A glutamine on the surface of the target, the bromodomain of Schizosaccharomyces pombe bromodomain-containing protein C631.02, lies ringed by side chains from a 65-residue minibinder. The same site offers exposed hydrophobic residues and a cluster of arginines.

Target sequence: PMTKEQHKYIHAMLRQLRRGRDSIPFRAPVDPVKQNIPDYPTIIKNPIDLGTMQKKFSSGVYSSAQHFIDDMNLMFSNCFLYNGTESPVGVMGKNLQATFERQLKQL

Starting binder sequence: VAALIAALAQQVGPREQYEILSNEYLRLLRNTPPSEISEEELEQYFRALQELFDQIEREDAAAAQ

Structure prediction before any mutation:
Amino acid sequence: PMTKEQHKYIHAMLRQLRRGRDSIPFRAPVDPVKQNIPDYPTIIKNPIDLGTMQKKFSSGVYSSAQHFIDDMNLMFSNCFLYNGTESPVGVMGKNLQATFERQLKQL
Amino acid sequence: VAALIAALAQQVGPREQYEILSNEYLRLLRNTPPSEISEEELEQYFRALQELFDQIEREDAAAAQ
């Protein structure tokens, strides 16, 4: 189960992660039509984003820190699967992942 | 980009402005060769998106009181 200290830390982490330039592709669900990537839903079957994670976190859906970490890792895995690691969005994902992993060491 | 930002500010509220601009920004990033991307335009999008993001957070916080 998530401790009060973990909850407080993850809340702060989500707030900080959502503000950087590298987070922009991940702040809300991918809109395949408006972003002109109509094949996205055929490749990514379990989409997730920081906004959805914030809502899940705020409503108590995450029963443990590990469940939150799993969603973060799913988000990055989706990003690299669809975009690769060297495309503009892929690079933003690598940068955000590095920030996340650095902050995760403090948890 | 400046013209789009100005037109949206006259037509819709901050949340819809953010939605439209963020999707345009991401469409540009995903569909434009790097040699054709204007760094100035990307920066204009980022600044507008960040201002709107901050405004929306302030308004949401005020509504929750």
């Amino acid at each position: 189960p998530m401790t009060k200290e973990q909850h407080k830390y993850i809340h702060a982490m989500l707030r900080q992660l959502r503000r950087g330039r590298d987070s922009i592709p991940f702040r809300a669900p991918v809109d395949p039509v408006k972003q002109n990537i109509p094949d996205y839903p055929t490749i990514i079957k379990n989409p997730i984003d920081l906004g959805t994670m914030q809502k899940k976190f705020s409503s108590g859906v995450y029963s443990s820190a590990q469940h939150f970490i799993d969603d973060m890792n799913l988000m990055f895995s989706n990003c690299f699967l669809y975009n690769g690691t060297e495309s503009p969005v892929g690079v933003m994902g690598k940068n955000l992942q590095a920030t996340f992993e650095r902050q995760l060491k403090q948890l | 980009v400046a013209a789009l930002i100005a037109a949206l500010a006259q037509q819709v509220g901050p949340r819809e402005q953010y939605e439209i601009l963020s999707n345009e920004y991401l469409r540009l990033l995903r569909n434009t060769p790097p040699s054709e991307i204007s760094e100035e335009e990307l920066e204009q999008y980022f600044r507008a998106l960040q201002e709107l993001f901050d405004q929306i957070e302030r308004e949401d916080a005020a509504a929750a009181q």

All structures and binding changes here come from computation, not experiment. The binder's helix 2 runs past that glutamine, target Q35, while helix 3 faces target R18, R19, R21 and R27. Each candidate is built from and compared with the working design, the best so far.

Problem: What does F46D, in binder helix 3, do to the starting design?

Solution: Predicted binding is about the same, and the substitution is not kept. Phenylalanine rests against target R21 and I24. Aspartate leaves I24 and forms a salt bridge with R21, while binder E43 loses its own, so gains and losses may cancel.

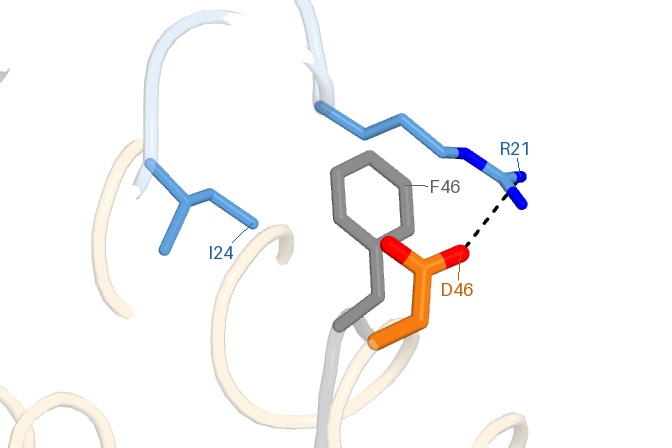
F46D beside target R21 and I24, with the old side chain gray, the new one orange and target residues blue. In every panel, a dashed line is a polar contact in that particular model; the discussion ignores those that don't recur across predictions.

Problem: How do Y18W in helix 2 and F46Q fare together?

Solution: This candidate is predicted to bind more weakly. Tryptophan lies against target R27 and A28 but lacks tyrosine's hydrogen bond to that arginine. Glutamine trades packing on target R21 and I24 for a hydrogen bond to R21. Either substitution could be responsible.

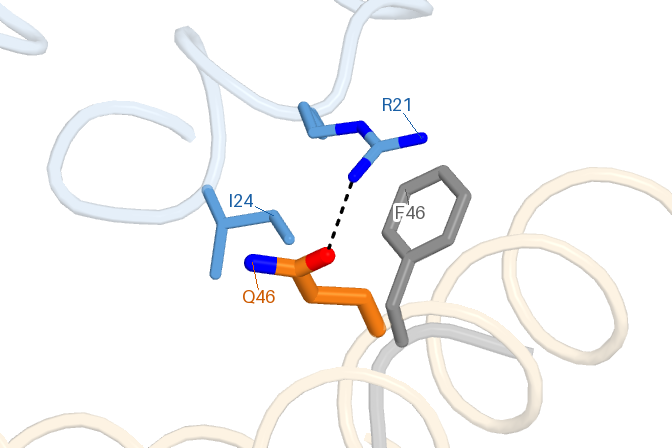
F46Q with target R21 and I24.

Problem: What follows from R27K in binder helix 2?

Solution: Weaker binding is predicted. Arginine touches target Q35 and N36, whereas lysine reaches only Q35. Binder R30 and N31 also lose hydrogen bonds, suggesting that arginine's shape matters beyond its charge.

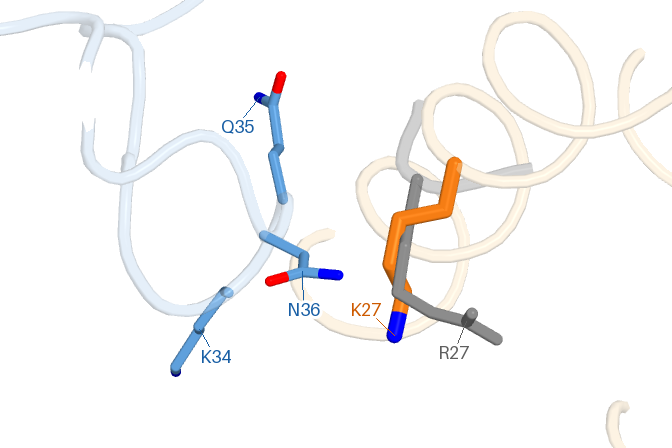
R27K near target K34, Q35 and N36.

Problem: How does N31S, in helix 2, affect binding?

Solution: The candidate is expected to bind more weakly. Asparagine hydrogen-bonds to the backbone of target Q35. Serine makes no lasting contact, probably because it is too short.

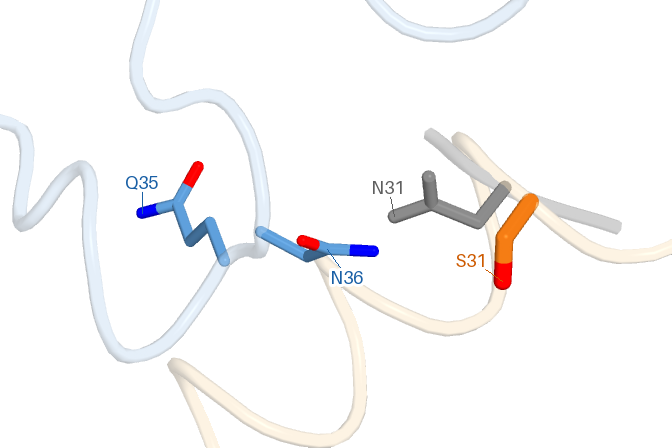
N31S with target Q35 and N36.

Problem: What happens when N23S in helix 2 accompanies F46Y?

Solution: Computed binding hardly moves, and the working design stands. Serine still touches target K34 but lacks asparagine's hydrogen bond to target Q35. Tyrosine keeps the ring's contacts with target R21 and I24 and adds G20. The substitutions may offset each other or both be neutral.

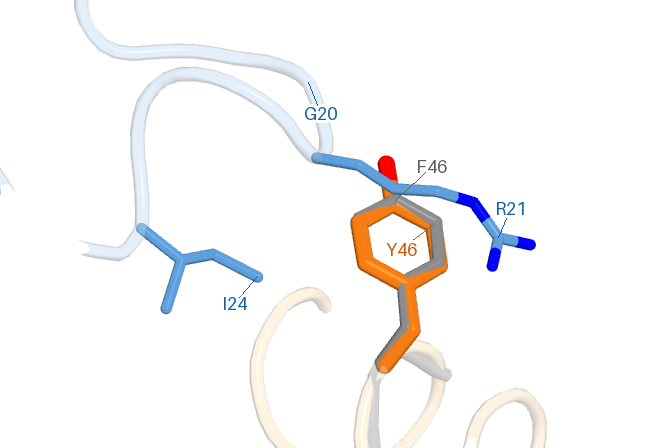
F46Y beside target G20, R21 and I24.

Problem: What is the effect of R30I in helix 2?

Solution: Predicted affinity stays level, so arginine remains. Binder R30 hydrogen-bonds to target Q35 and N83 and leans on I37 and V89, while isoleucine keeps only I37. A new contact between binder L29 and target P88 may compensate in part.

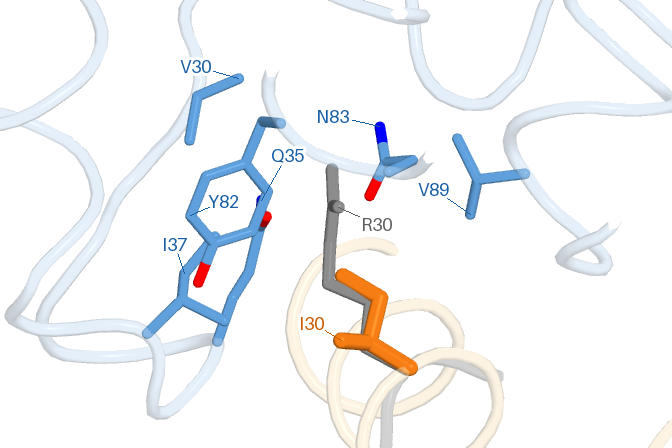
R30I among target Q35, I37, N83 and V89.

Problem: How does L26F, in helix 2, compare with the working design?

Solution: It is predicted to bind far more weakly. Leucine sits against target P25 and Q35, and phenylalanine adds I24. However, binder N23 and R27 lose their side-chain hold on target Q35, and binder Y18 loses its hydrogen bond to target R27. The bulky ring plausibly disturbs the surrounding fit.

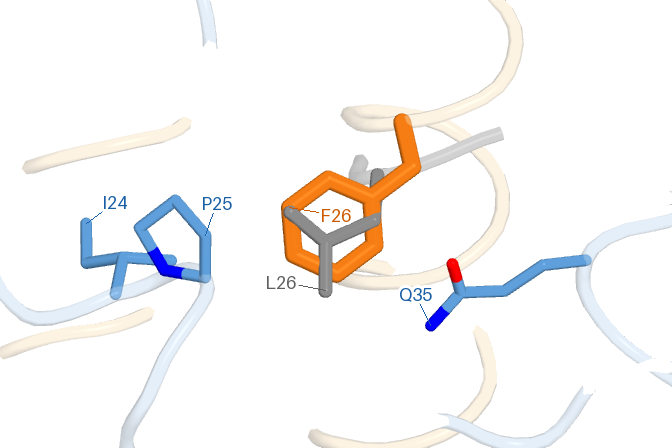
L26F with target I24, P25 and Q35.

Problem: What does Q50E do in helix 3?

Solution: This candidate is predicted to bind more tightly and becomes the working design. Glutamine hydrogen-bonds to target R27 and the backbone of target R19. Glutamate forms a salt bridge with that same R27 and bonds to the backbone of target G20. A negative charge of similar size seems to suit this arginine-rich patch.

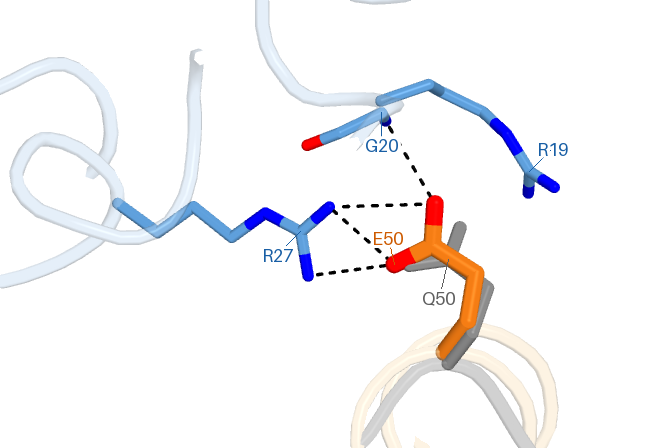
Q50E near target R19, G20 and R27.

Problem: With binder E50 in place, how does L26V fare?

Solution: Modelled binding weakens. Valine touches target P25 and Q35 as leucine does, but binder R27 slips from target N36, and binder N31 and E50 lose their bonds to the target backbone. With both larger and smaller residues disfavored, position 26 appears sensitive to shape.

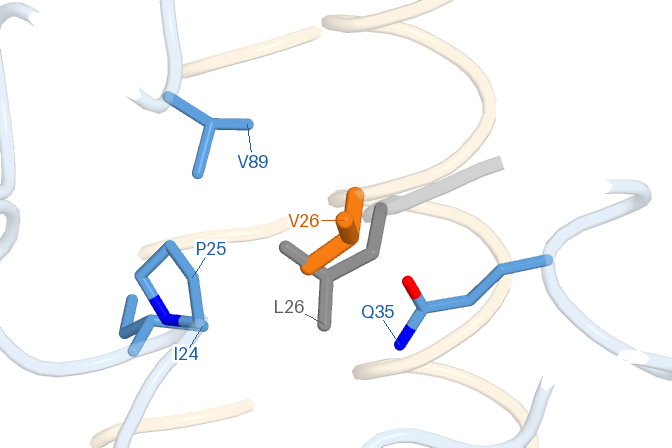
L26V with target I24, P25, Q35 and V89.

Problem: What does F46D do in this working design?

Solution: It is predicted to bind slightly more weakly. Aspartate gives up the ring's contacts with target G20 and I24. It again pairs with target R21 as binder E43 lets go, so the salt bridge seems merely to change hands.

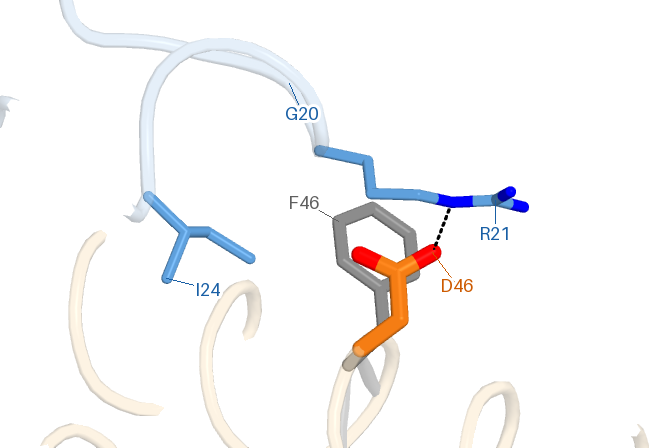
F46D beside target G20, R21 and I24.

Problem: How does binding respond to E43W in helix 3?

Solution: The prediction is essentially unchanged, and the substitution is dropped. Glutamate's salt bridge to target R21 disappears, and tryptophan finds no stable partner. Gains elsewhere, including a bridge from binder E50 to target R19, may balance the loss.

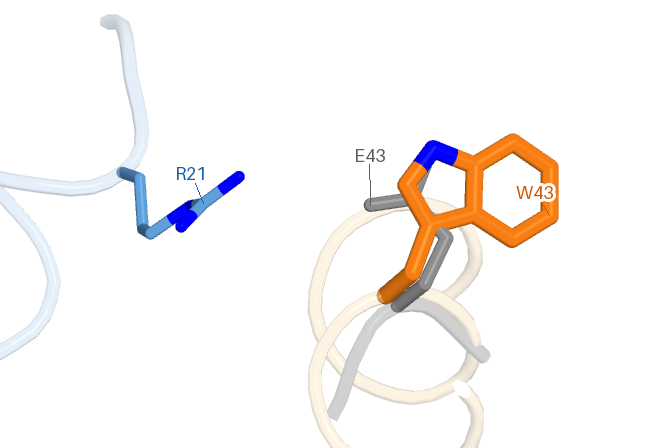
E43W with target R21.

Problem: What comes of R30N?

Solution: Computed affinity is about the same, and the working design stays. Like isoleucine, asparagine retains only the contact with target I37. Arginine's hydrogen bonds to target Q35 and N83 therefore look dispensable.

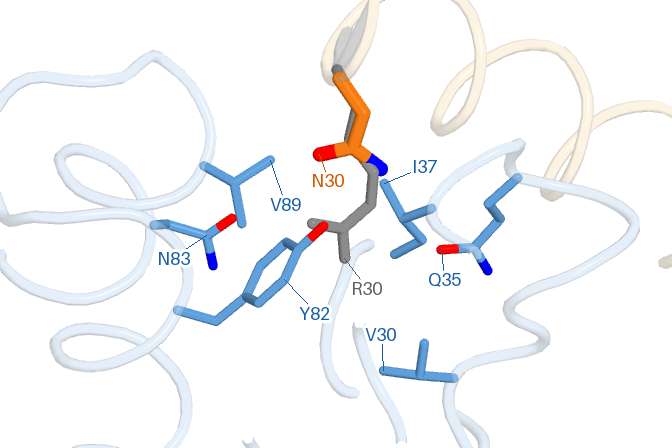
R30N among target Q35, I37, N83 and V89.

Problem: What does L29M, in helix 2, do to binding?

Solution: The candidate is predicted to bind more weakly. In the working design leucine rests on target M92, whereas methionine only grazes P88 and M92. Binder R47 also comes close to the like-charged target R21. Looser packing and repulsion may both contribute.

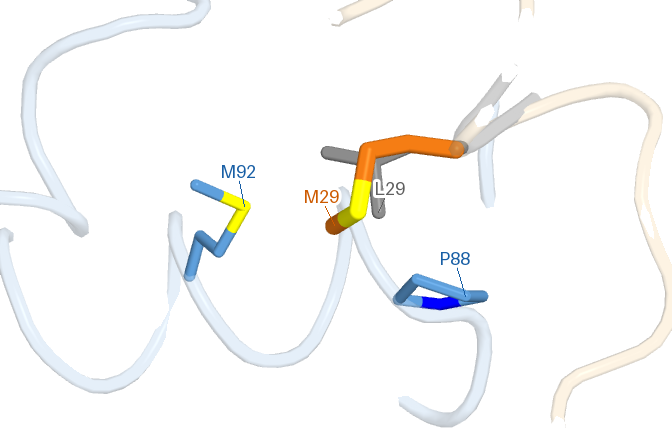
L29M near target P88 and M92.

Problem: How do E19T in helix 2 and E50Q perform together?

Solution: Binding is expected to weaken. Threonine loses glutamate's salt bridge to target K34 and holds nothing steadily. Glutamine reduces the bridge with target R27 to a hydrogen bond and shifts its backbone bond from target G20 to R19. Undoing Q50E could alone explain the result, so the cost of E19T is unknown.

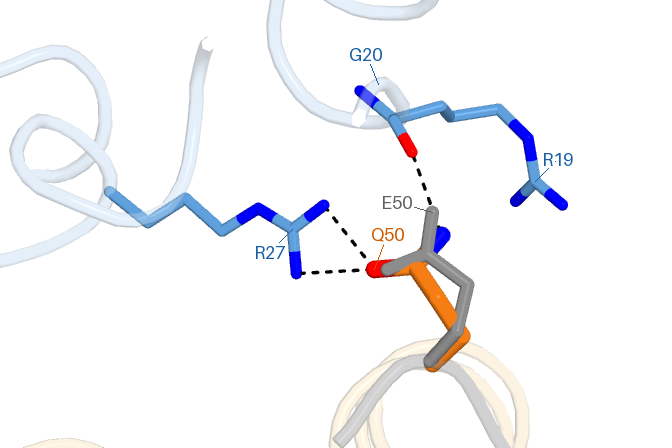
E50Q with target R19, G20 and R27.

Problem: What results from combining N31H and F46Y?

Solution: The pair is predicted to bind more tightly, and both enter the working design. Histidine keeps asparagine's bond to the backbone of target Q35, adds another to the backbone of N36 and nestles against that residue. Tyrosine touches target G20, R21 and I24, as phenylalanine does. The new contacts are histidine's, but neither substitution is tested alone.

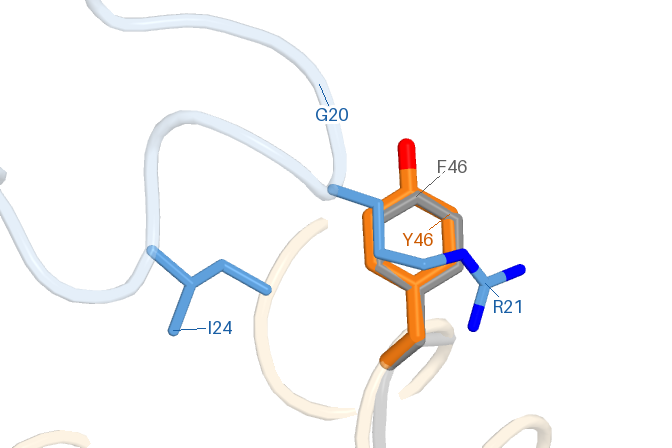
F46Y beside target G20, R21 and I24.

Problem: How does Y46P fare in helix 3?

Solution: This candidate is predicted to bind slightly more tightly and is carried forward. Of tyrosine's partners, proline keeps only target R21. Elsewhere, binder R27 bonds to the backbone of target K34, binder L29 meets target P88, and binder E50 settles against target G20. Proline often bends a helix, so a small repositioning may explain the gain.

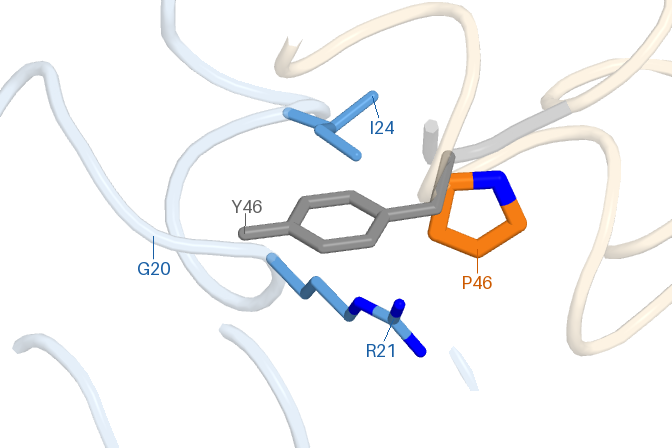
Y46P with target G20, R21 and I24.

Problem: What is the effect of E50Y?

Solution: Far weaker binding is predicted, so glutamate stays. Tyrosine only brushes target R19, forfeiting the salt bridge to target R27 and the hydrogen bond and packing at target G20. A large neutral ring seems poorly matched to this positively charged patch.

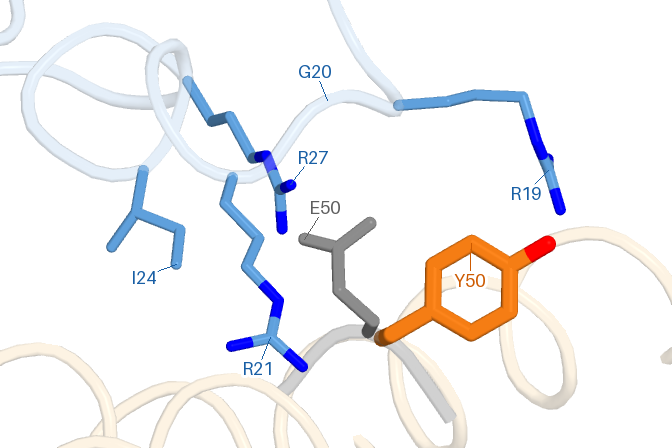
E50Y near target R19, G20 and R27.

The best design overall carries N31H, F46P and Q50E. It is predicted to bind far more tightly than the start, and its interface is modelled with confidence.

Final binder sequence: VAALIAALAQQVGPREQYEILSNEYLRLLRHTPPSEISEEELEQYPRALEELFDQIEREDAAAAQ

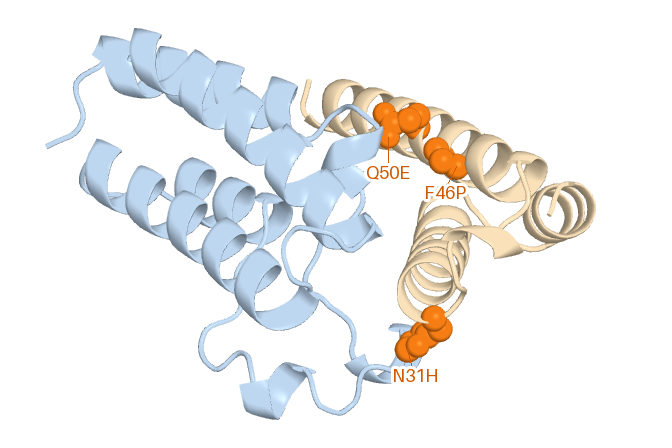
The whole final complex, with the target pale blue, the binder pale orange and side chains that differ from the start as orange spheres.

On helix 3, the predictions favor a binder that answers the target's arginines with negative charge, above all a glutamate at position 50 that reaches target R27 and the G20 backbone. An acid does not help everywhere: aspartate at binder position 46 brings no gain, while proline there has a slight edge over tyrosine.

On helix 2, they favor leucine at 26 against target P25 and Q35, leucine at 29 near target P88 and M92, and arginine over lysine at 27. Binder position 31 appears to need a polar side chain long enough to bond to the target backbone at Q35, with histidine also reaching N36. Binder positions 30 and 43 tolerate the replacements tried. The predictions argue most strongly against phenylalanine at 26 and tyrosine at 50, and also against shortening the side chain at 26 or 31.